# Reading a nanobody interface with a grass phosphotransfer protein

The starting design was a nanobody set against a mostly helical surface of a histidine-containing phosphotransfer protein from the grass family, Poaceae. Every structure and outcome here came from computation, with nothing measured in the lab.

Target sequence: MPKCIIYIRYLSEDNWILHNGYLDEQFNQLEELQDDSSPNFVEEVVALFFKDSSRLLTNIEQALEKYPQDFYRLDSLVHQFKGSGSSIGALRMKNECSMFKAHCNDRNLEGCRRSLQKMKREHATLKQKLETYFHLLRQVGPPERAVNSWK

Starting nanobody: QVQLVESGGGLVQAGGSLRLSCAASGFTSLLRGMAWFRRAPGKEREFVAAINLRGGSTYYADSVKGRFTISRDHAKNTVSLQMNSLRPEDTAVYYCAAAFYFASGQLPEELYAYWGQGTRVTVSA

Co-folded model of the target and the binder:
């Protein structure tokens, strides 16, 4: 496939993710940290995020099942999950984490359960979008993009 | 997976000292900043101190400047908080946090991706 068509697809997917609120401007801040000494930084951080956040989601589910009225524990776990999502600019996921924490403050167990399902959905959708994004990015060729990020 | 484990909390009299430690394990090479936060009963988490993992520069909340020192251990994966001249107002659960970012001021709490479970510090009058 011609590099120009791959680059147009890459730009299109990036704009779609930002335009639809899956990522916020914090993702651009993360991209600005990538340089020649850390040429795969963004993809590595995103990969680490999904590995760790999948485990955190399982822990939140288990805590909600086993200790449904321990709102301090639930809030603490979701705080960690929200922080990791915020670090990569996961806007929709972050917003659902905020709703979960509000339900913890209100001791609203059913609200927490609903928010958890939304958190899981946003997490899975973002994973799919970012996997597509990095797949396209690898096809475009990193040297010109890496140089531009350096500046 | 990145994990943070705090230690060193306890009961101490006002004017005393404690040293907290935070051990980071897992894939930590991407981390750029670490910090201490604290939460007093009935209050929100508040920033205490931060350290740049690349350059070692530090930043402190005004309430702890001159009394607390954040440092990185010789073994790169440990950050410590030396707390001197402790006051009853310092009573809180102290949390270690880590981020992919470091700022020369206070990095917003929401940008810390990893958090420990906390260690309790009680300062008696």
């Amino acid at each position: 496939m011609p590099k120009c068509i791959i680059y147009i697809r890459y730009l299109s997917e990036d704009n779609w993710i930002l335009h639809n609120g899956y990522l916020d401007e914090q993702f651009n801040q993360l991209e600005e940290l990538q340089d020649d000494s850390s040429p795969n930084f963004v993809e590595e951080v995103v990969a680490l995020f999904f590995k760790d956040s999948s485990r955190l989601l399982t822990n939140i589910e288990q805590a909600l099942e086993k200790y449904p009225q321990d709102f301090y524990r639930l809030d603490s776990l979701v705080h960690q999950f929200k922080g990791s999502g915020s670090s990569i600019g996961a806007l929709r996921m972050k917003n659902e984490c905020s709703m979960f924490k509000a339900h913890c403050n209100d001791r609203n167990l059913e609200g927490c359960r609903r928010s958890l399902q939304k958190m899981k959905r946003e997490h899975a959708t973002l994973k799919q979008k970012l996997e597509t994004y990095f797949h396209l990015l690898r096809q475009v060729g990193p040297p010109e993009r890496a140089v531009n990020s350096w500046k | 997976q990145v994990q943070l484990v705090e230690s060193g909390g306890g009961l101490v009299q006002a004017g005393g000292s404690l040293r907290l430690s935070c051990a980071a394990s897992g894939f930590t090479s991407l981390l750029r900043g670490m910090a201490w936060f604290r939460r007093a009963p009935g209050k929100e988490r508040e920033f205490v101190a931060a350290i740049n993992l690349r350059g070692g520069s530090t930043y402190y909340a005004d309430s702890v400047k001159g009394r607390f020192t954040i440092s990185r251990d010789h073994a790169k994966n440990t950050v410590s908080l030396q707390m001197n001249s402790l006051r009853p107002e310092d009573t809180a659960v102290y949390y270690c946090a880590a981020a992919f970012y470091f700022a020369s001021g206070q990095l917003p709490e929401e940008l810390y991706a990893y958090w420990g479970q906390g260690t309790r510090v009680t300062v008696s009058a």

Residues are numbered sequentially along each chain, without an antibody numbering scheme.

The binder's CDR1 loop laid Phe27, Leu30 and Arg32 along a target helix bearing Phe41, Glu44, Val45 and Leu48. In CDR3, Phe100 joined that patch, Tyr101 sat between target Gln26, Gln29, Leu30, Leu33 and Ser87, and Tyr114 hydrogen-bonded to target Asp52. The binder's framework also met target Tyr72, Asp75 and His79.

Each trial made one change to the incumbent, the best design so far, beginning with this one.

## Trial 1: Tyr101Phe

Consider Tyr101Phe, which was predicted to worsen binding. The new CDR3 ring touched the same target residues, but lost the hydrogen bonds to target Gln26 and the backbone of Ser87. Phenylalanine lacks only tyrosine's hydroxyl, so that group probably helped anchor the loop.

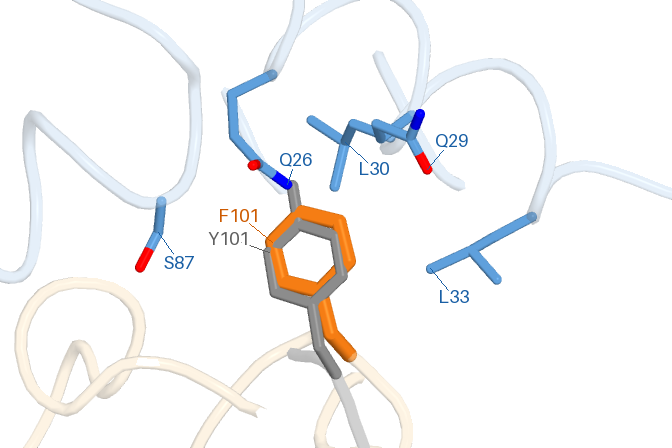
Tyr101Phe, with the old side chain in gray, the new one in orange, and target Gln26, Gln29, Leu30, Leu33 and Ser87 in blue. Each close-up shows one of several predicted models, with close polar atoms joined by dashes; the description keeps to bonds found in a majority of the models.

## Trial 2: Arg32Ile

When the binder took on Arg32Ile, its predicted engagement was severely impaired. The CDR1 arginine had rested against target Phe41, whereas the variant could not be placed reliably. A short, branched side chain may be a poor substitute for arginine's reach and polar tip.

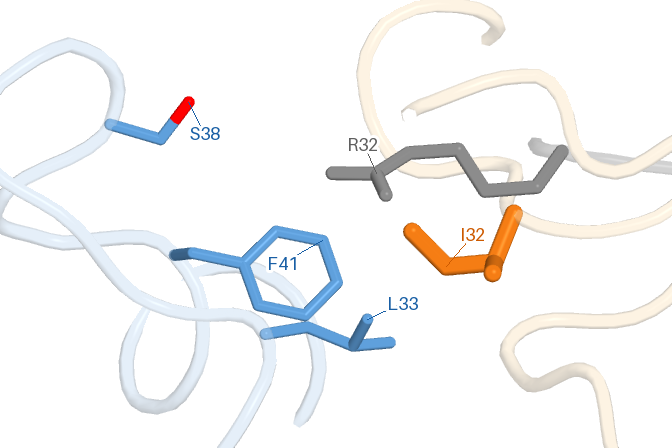
Arg32Ile, shown with target Leu33, Ser38 and Phe41.

## Trial 3: Leu111Ile

Due to Leu111Ile, the modelled interaction was undermined. This CDR3 residue still touched target Gln26, but its backbone hydrogen bond to target Ser87 disappeared. Elsewhere, binder Arg54 gained bonds to target Asp35 and Ser37, while binder Arg45 and Trp115 left target His79 and binder Ala113 left target Ser84. Branching nearer the backbone may have shifted the loop.

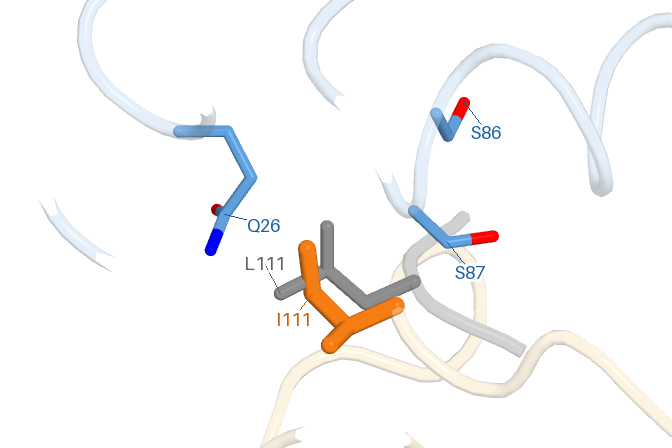
Leu111Ile beside target Gln26, Ser86 and Ser87.

## Trial 4: Arg32Gln

Next came Arg32Gln, which weakened predicted binding. Where arginine had leaned on target Phe41, glutamine gave no dependable model of the complex. The penalty was smaller than with isoleucine, perhaps because glutamine keeps some of arginine's flexibility and polarity.

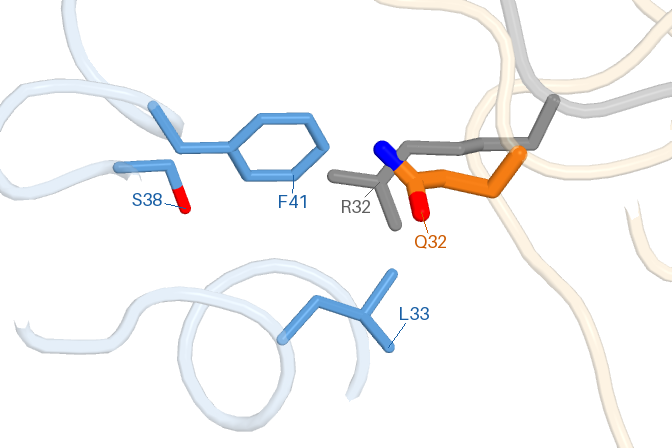
Arg32Gln, shown with target Leu33, Ser38 and Phe41.

## Trial 5: Gln106Thr

Once the binder carried Gln106Thr, its engagement was predicted to be enhanced, and this variant became the incumbent. Neither residue at this CDR3 position touched the target consistently. Elsewhere, binder Arg32 gained a hydrogen bond to target Ser38, binder Arg54 a salt bridge to target Asp35, and binder Phe102 a contact with target Leu33.

The same contacts with target His79 and Ser84 fell away as with Leu111Ile. That variant had also gained the salt bridge, so these shared shifts alone could not explain the result. Threonine probably acted indirectly, through the shape of the loop.

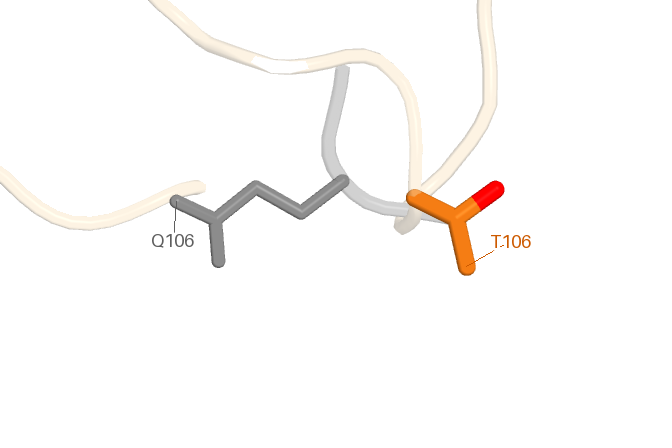
Gln106Thr, with no target residue near enough to draw.

## Trial 6: Tyr101Leu

With Tyr101Leu, the computed interaction was badly undermined. The incumbent's tyrosine hydrogen-bonded to the target's Gln26 side chain and the backbones of Gln26 and Ser87. Leucine offers neither a flat ring nor a polar group, which may be why no trustworthy pose emerged.

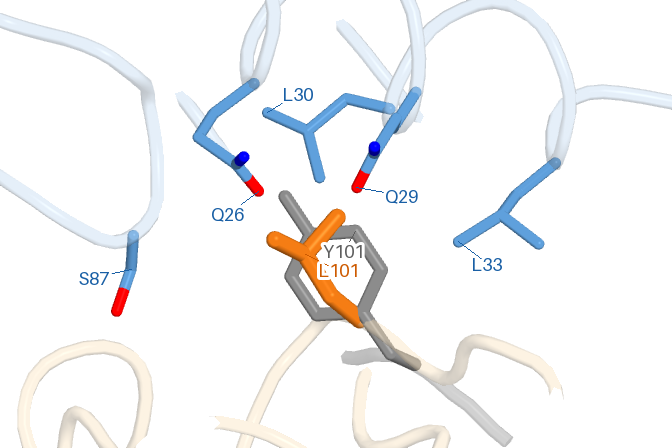
Tyr101Leu among target Gln26, Gln29, Leu30, Leu33 and Ser87.

## Trial 7: Phe102Tyr

Consider Phe102Tyr, which greatly improved predicted binding and joined Gln106Thr in the incumbent. Both rings at this CDR3 position lay against target Leu33, and no new hydrogen bond appeared, so the contacts did not explain the gain. The hydroxyl might suit a partly exposed position or steady the loop.

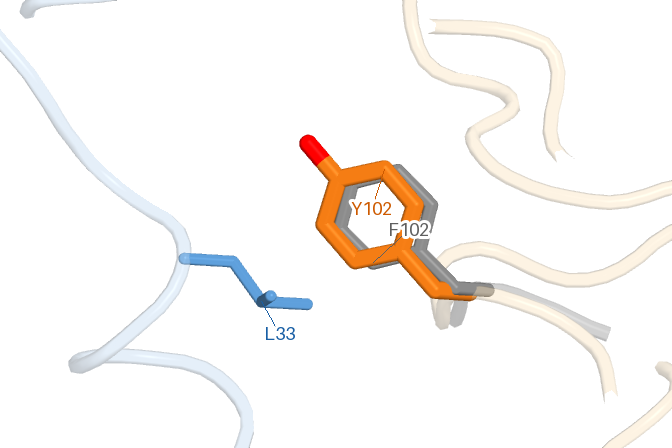
Phe102Tyr next to target Leu33.

## Trial 8: Thr106Asn

When the binder took on Thr106Asn, its predicted engagement was roughly preserved. Like threonine, asparagine made no lasting contact with the target. Either small polar residue seemed acceptable here, and the incumbent kept threonine.

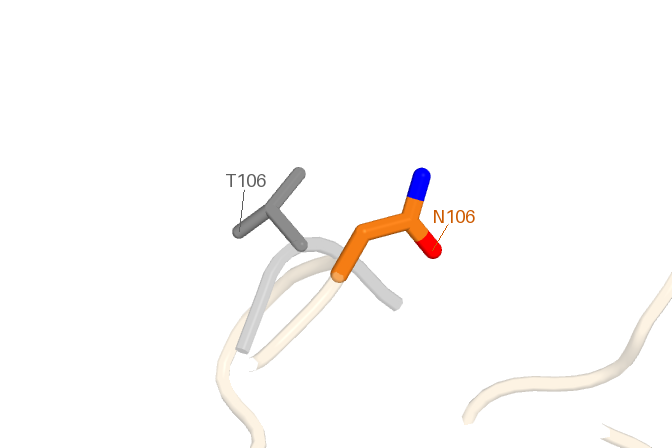
Thr106Asn, with no target residue close enough to show.

## Trial 9: Tyr101Asn

Due to Tyr101Asn, the modelled interaction was sharply weakened. Asparagine hydrogen-bonded to target Gln29 and still touched Leu33, but gave up tyrosine's contacts with target Gln26, Leu30 and Ser87. It was probably too short to span the site.

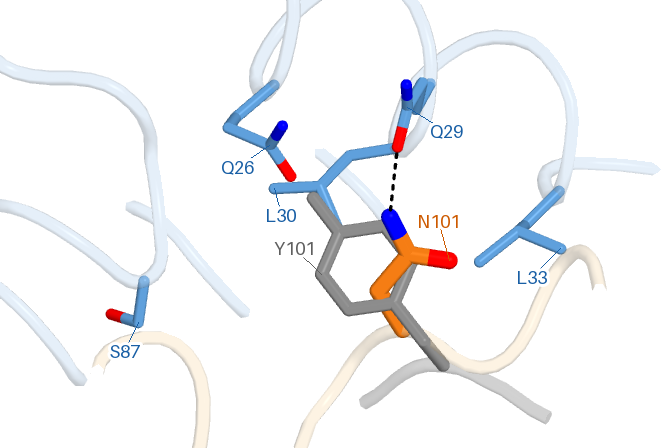
Tyr101Asn among target Gln26, Gln29, Leu30, Leu33 and Ser87.

## Trial 10: Tyr114Phe

Take Tyr114Phe, which made predicted binding much worse. Removing the hydroxyl from this CDR3 residue removed its hydrogen bond to target Asp52, and the ring settled against target Leu48. That hydrophobic contact apparently could not replace a bond to a charged carboxylate.

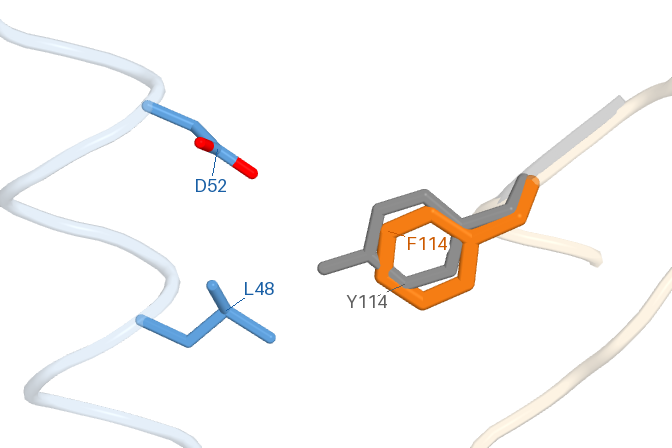
Tyr114Phe beside target Leu48 and Asp52.

## Trial 11: Tyr114Trp

Once the binder carried Tyr114Trp, its engagement was predicted to be impaired. Tryptophan also traded the bond with target Asp52 for contact with target Leu48, suggesting that its ring NH could not stand in for the hydroxyl. It cost less than phenylalanine, a difference the contacts left unexplained.

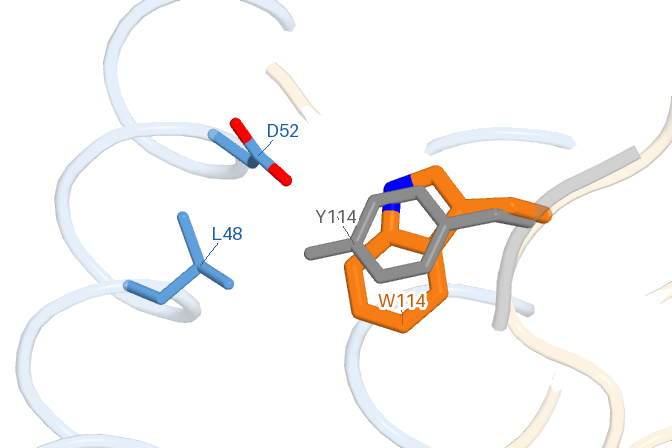
Tyr114Trp beside target Leu48 and Asp52.

## Trial 12: Phe100Val

With Phe100Val, the computed interaction was severely undermined. The CDR3 phenylalanine had reached target Val45, Leu48 and Ser87, while valine reached only Val45. Hydrogen bonds from binder Arg54 to target Ser37 and from binder Tyr114 to target Asp52 also vanished. The large ring likely both covered the hydrophobic patch and helped seat the rest of the interface.

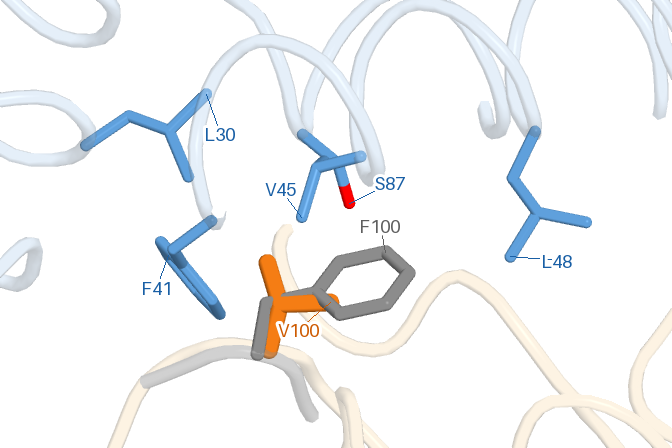
Phe100Val, shown with target Leu30, Phe41, Val45, Leu48 and Ser87.

## Trial 13: Leu111Tyr

Consider Leu111Tyr, which greatly worsened predicted binding. Leucine had touched target Gln26 and Ser86. Tyrosine kept Gln26, left Ser86 and formed a hydrogen bond with target Gln29, while binder Tyr101 lost a hydrogen bond to target Gln26. The bulkier residue may have made its new bond at the expense of a more valuable one.

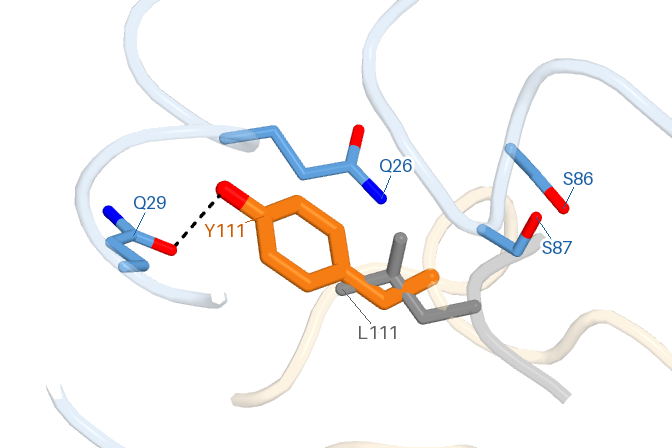
Leu111Tyr beside target Gln26, Gln29, Ser86 and Ser87.

## Trial 14: Tyr101Arg

When the binder took on Tyr101Arg, its predicted engagement was impaired. Arginine retained hydrogen bonds to the backbones of target Gln26 and Ser87 and still lay against target Gln26 and Leu30. It lost the bond to the Gln26 side chain and the contacts with target Gln29 and Leu33. Its length and flat tip may have partly mimicked tyrosine, making it less costly than leucine or asparagine.

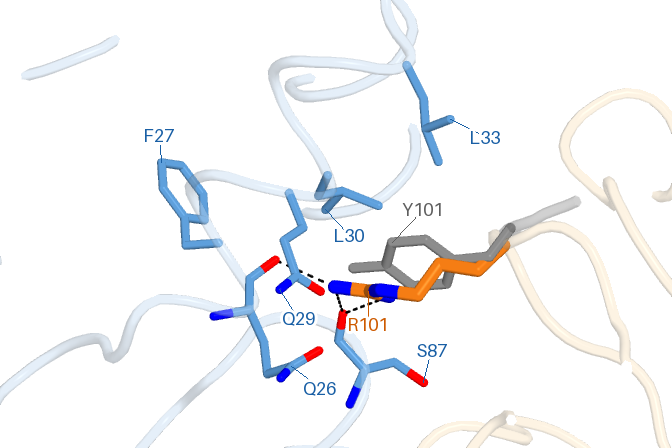
Tyr101Arg among target Gln26, Phe27, Gln29, Leu30, Leu33 and Ser87.

## Trial 15: Tyr114Lys

Due to Tyr114Lys, the modelled interaction was badly weakened. Lysine could in principle form a salt bridge with target Asp52, tyrosine's former partner, but the variant had no reliable placement. The position seemed to need a ring presenting a hydroxyl more than an opposite charge.

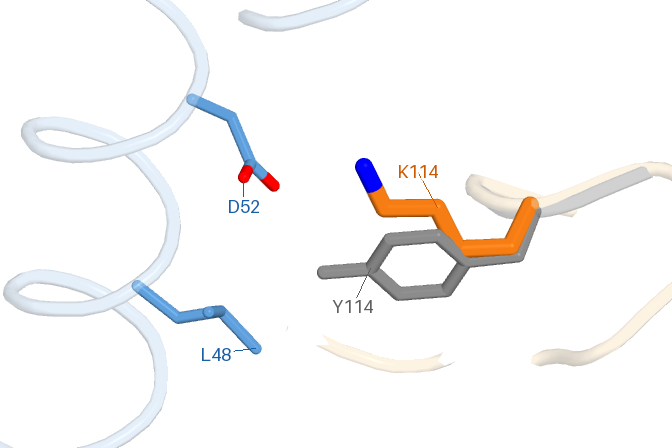
Tyr114Lys laid onto the incumbent's pose, with target Leu48 and Asp52.

## Trial 16: Tyr101Lys

Take Tyr101Lys, which made predicted binding much worse. Lysine hydrogen-bonded to target Gln26 and Gln29 and touched target Leu30, but lost tyrosine's hold on target Ser87 and Leu33. Binder Tyr102 also left target Leu33, although binder Leu30 gained contact with target Leu48. Unlike arginine, lysine did not bridge to Ser87, which may explain its larger penalty.

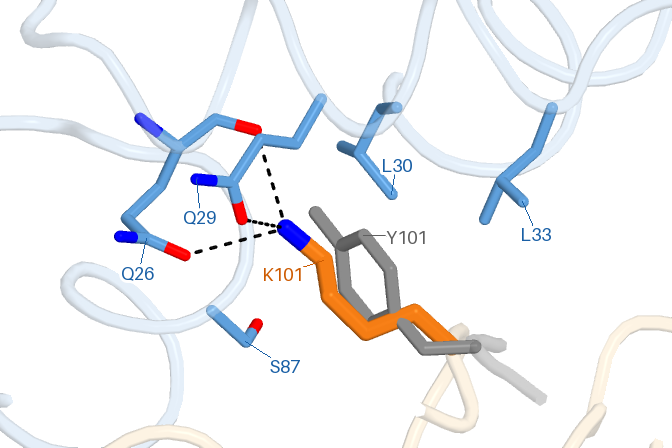
Tyr101Lys among target Gln26, Gln29, Leu30, Leu33 and Ser87.

## Trial 17: Arg32Met

Once the binder carried Arg32Met, its engagement was predicted to be severely impaired. The incumbent's arginine both rested on target Phe41 and hydrogen-bonded to target Ser38, while methionine yielded no convincing complex. Together with isoleucine and glutamine, this suggested that a flexible chain was insufficient without a polar end.

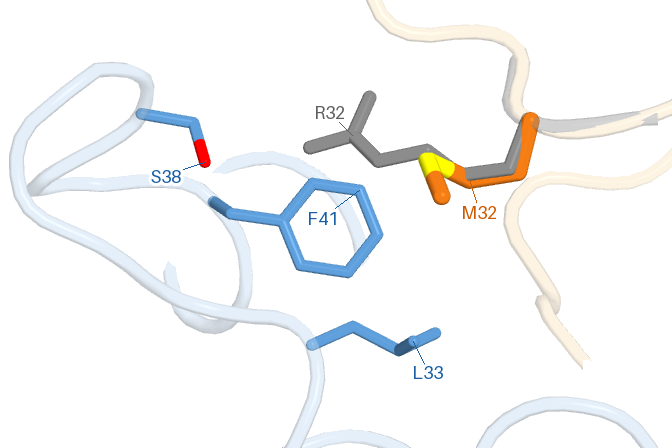
Arg32Met laid onto the incumbent's pose, with target Leu33, Ser38 and Phe41.

## Trial 18: Leu30Trp

With Leu30Trp in the binder's CDR1, the computed interaction was heavily undermined. Tryptophan kept target Phe41 and Val45 and exchanged Glu44 for Ser38. Binder Phe27 lost target Leu48, and binder Arg32 lost target Ser38 and Phe41, as though the large ring had displaced its neighbors. Framework Arg39 and Arg45 gained salt bridges to target Asp75, and Arg45 touched target His79, without making up the loss.

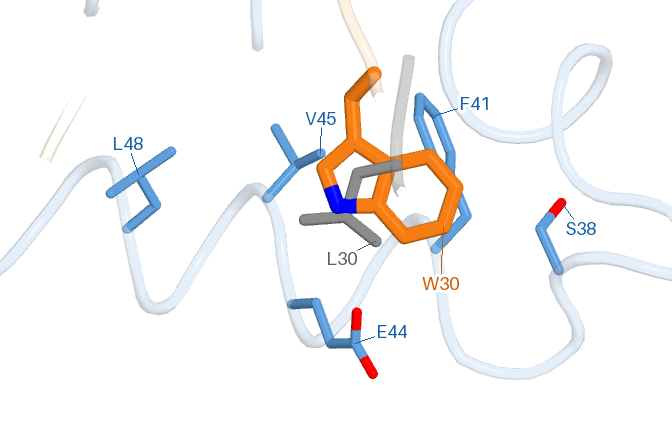
Leu30Trp, shown with target Ser38, Phe41, Glu44, Val45 and Leu48.

## The Gln106Thr/Phe102Tyr design

The best design in the series carried Gln106Thr/Phe102Tyr. It was predicted to bind far better than the start, and its interface was modelled with confidence.

Final sequence: QVQLVESGGGLVQAGGSLRLSCAASGFTSLLRGMAWFRRAPGKEREFVAAINLRGGSTYYADSVKGRFTISRDHAKNTVSLQMNSLRPEDTAVYYCAAAFYYASGTLPEELYAYWGQGTRVTVSA

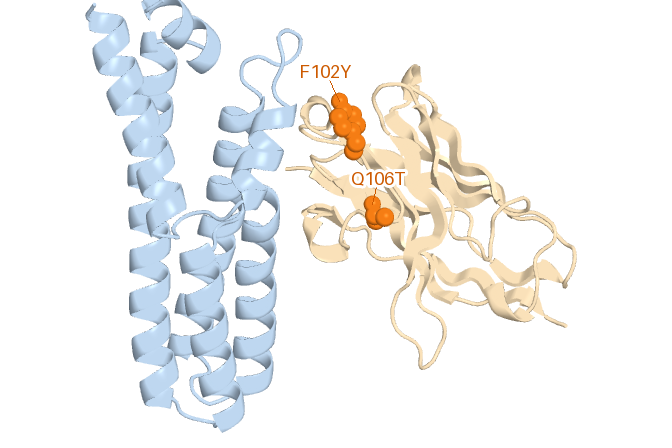
The whole final complex, with the target in pale blue, the binder in pale orange, and the Gln106Thr/Phe102Tyr side chains as orange spheres.

## What this target wants from a binder

The predictions favored an aromatic CDR3 with well-placed hydroxyls. Binder Tyr101 linked target Gln26 and Ser87 while covering the helix between Gln26 and Leu33, and it beat every replacement tried. Binder position 100 preferred phenylalanine's bulk over target Val45 and Leu48, position 114 a tyrosine bonded to target Asp52, and position 102 a tyrosine against target Leu33.

Around that core, the models favored binder Arg32 at target Phe41 and Ser38, and leucines at binder positions 30 and 111. Binder Arg54 met the target's loop at Asp35 and Ser37, though it was never varied. At binder position 106, a small polar residue was preferred despite making no steady contact.

The predictions argued against removing the hydroxyls at binder positions 101 and 114, replacing those rings with positive charges, shrinking Phe100 or making position 32 hydrophobic. They also disfavored isoleucine at 111 and large rings at 30 or 111, where new contacts came with the loss of those their neighbors had made.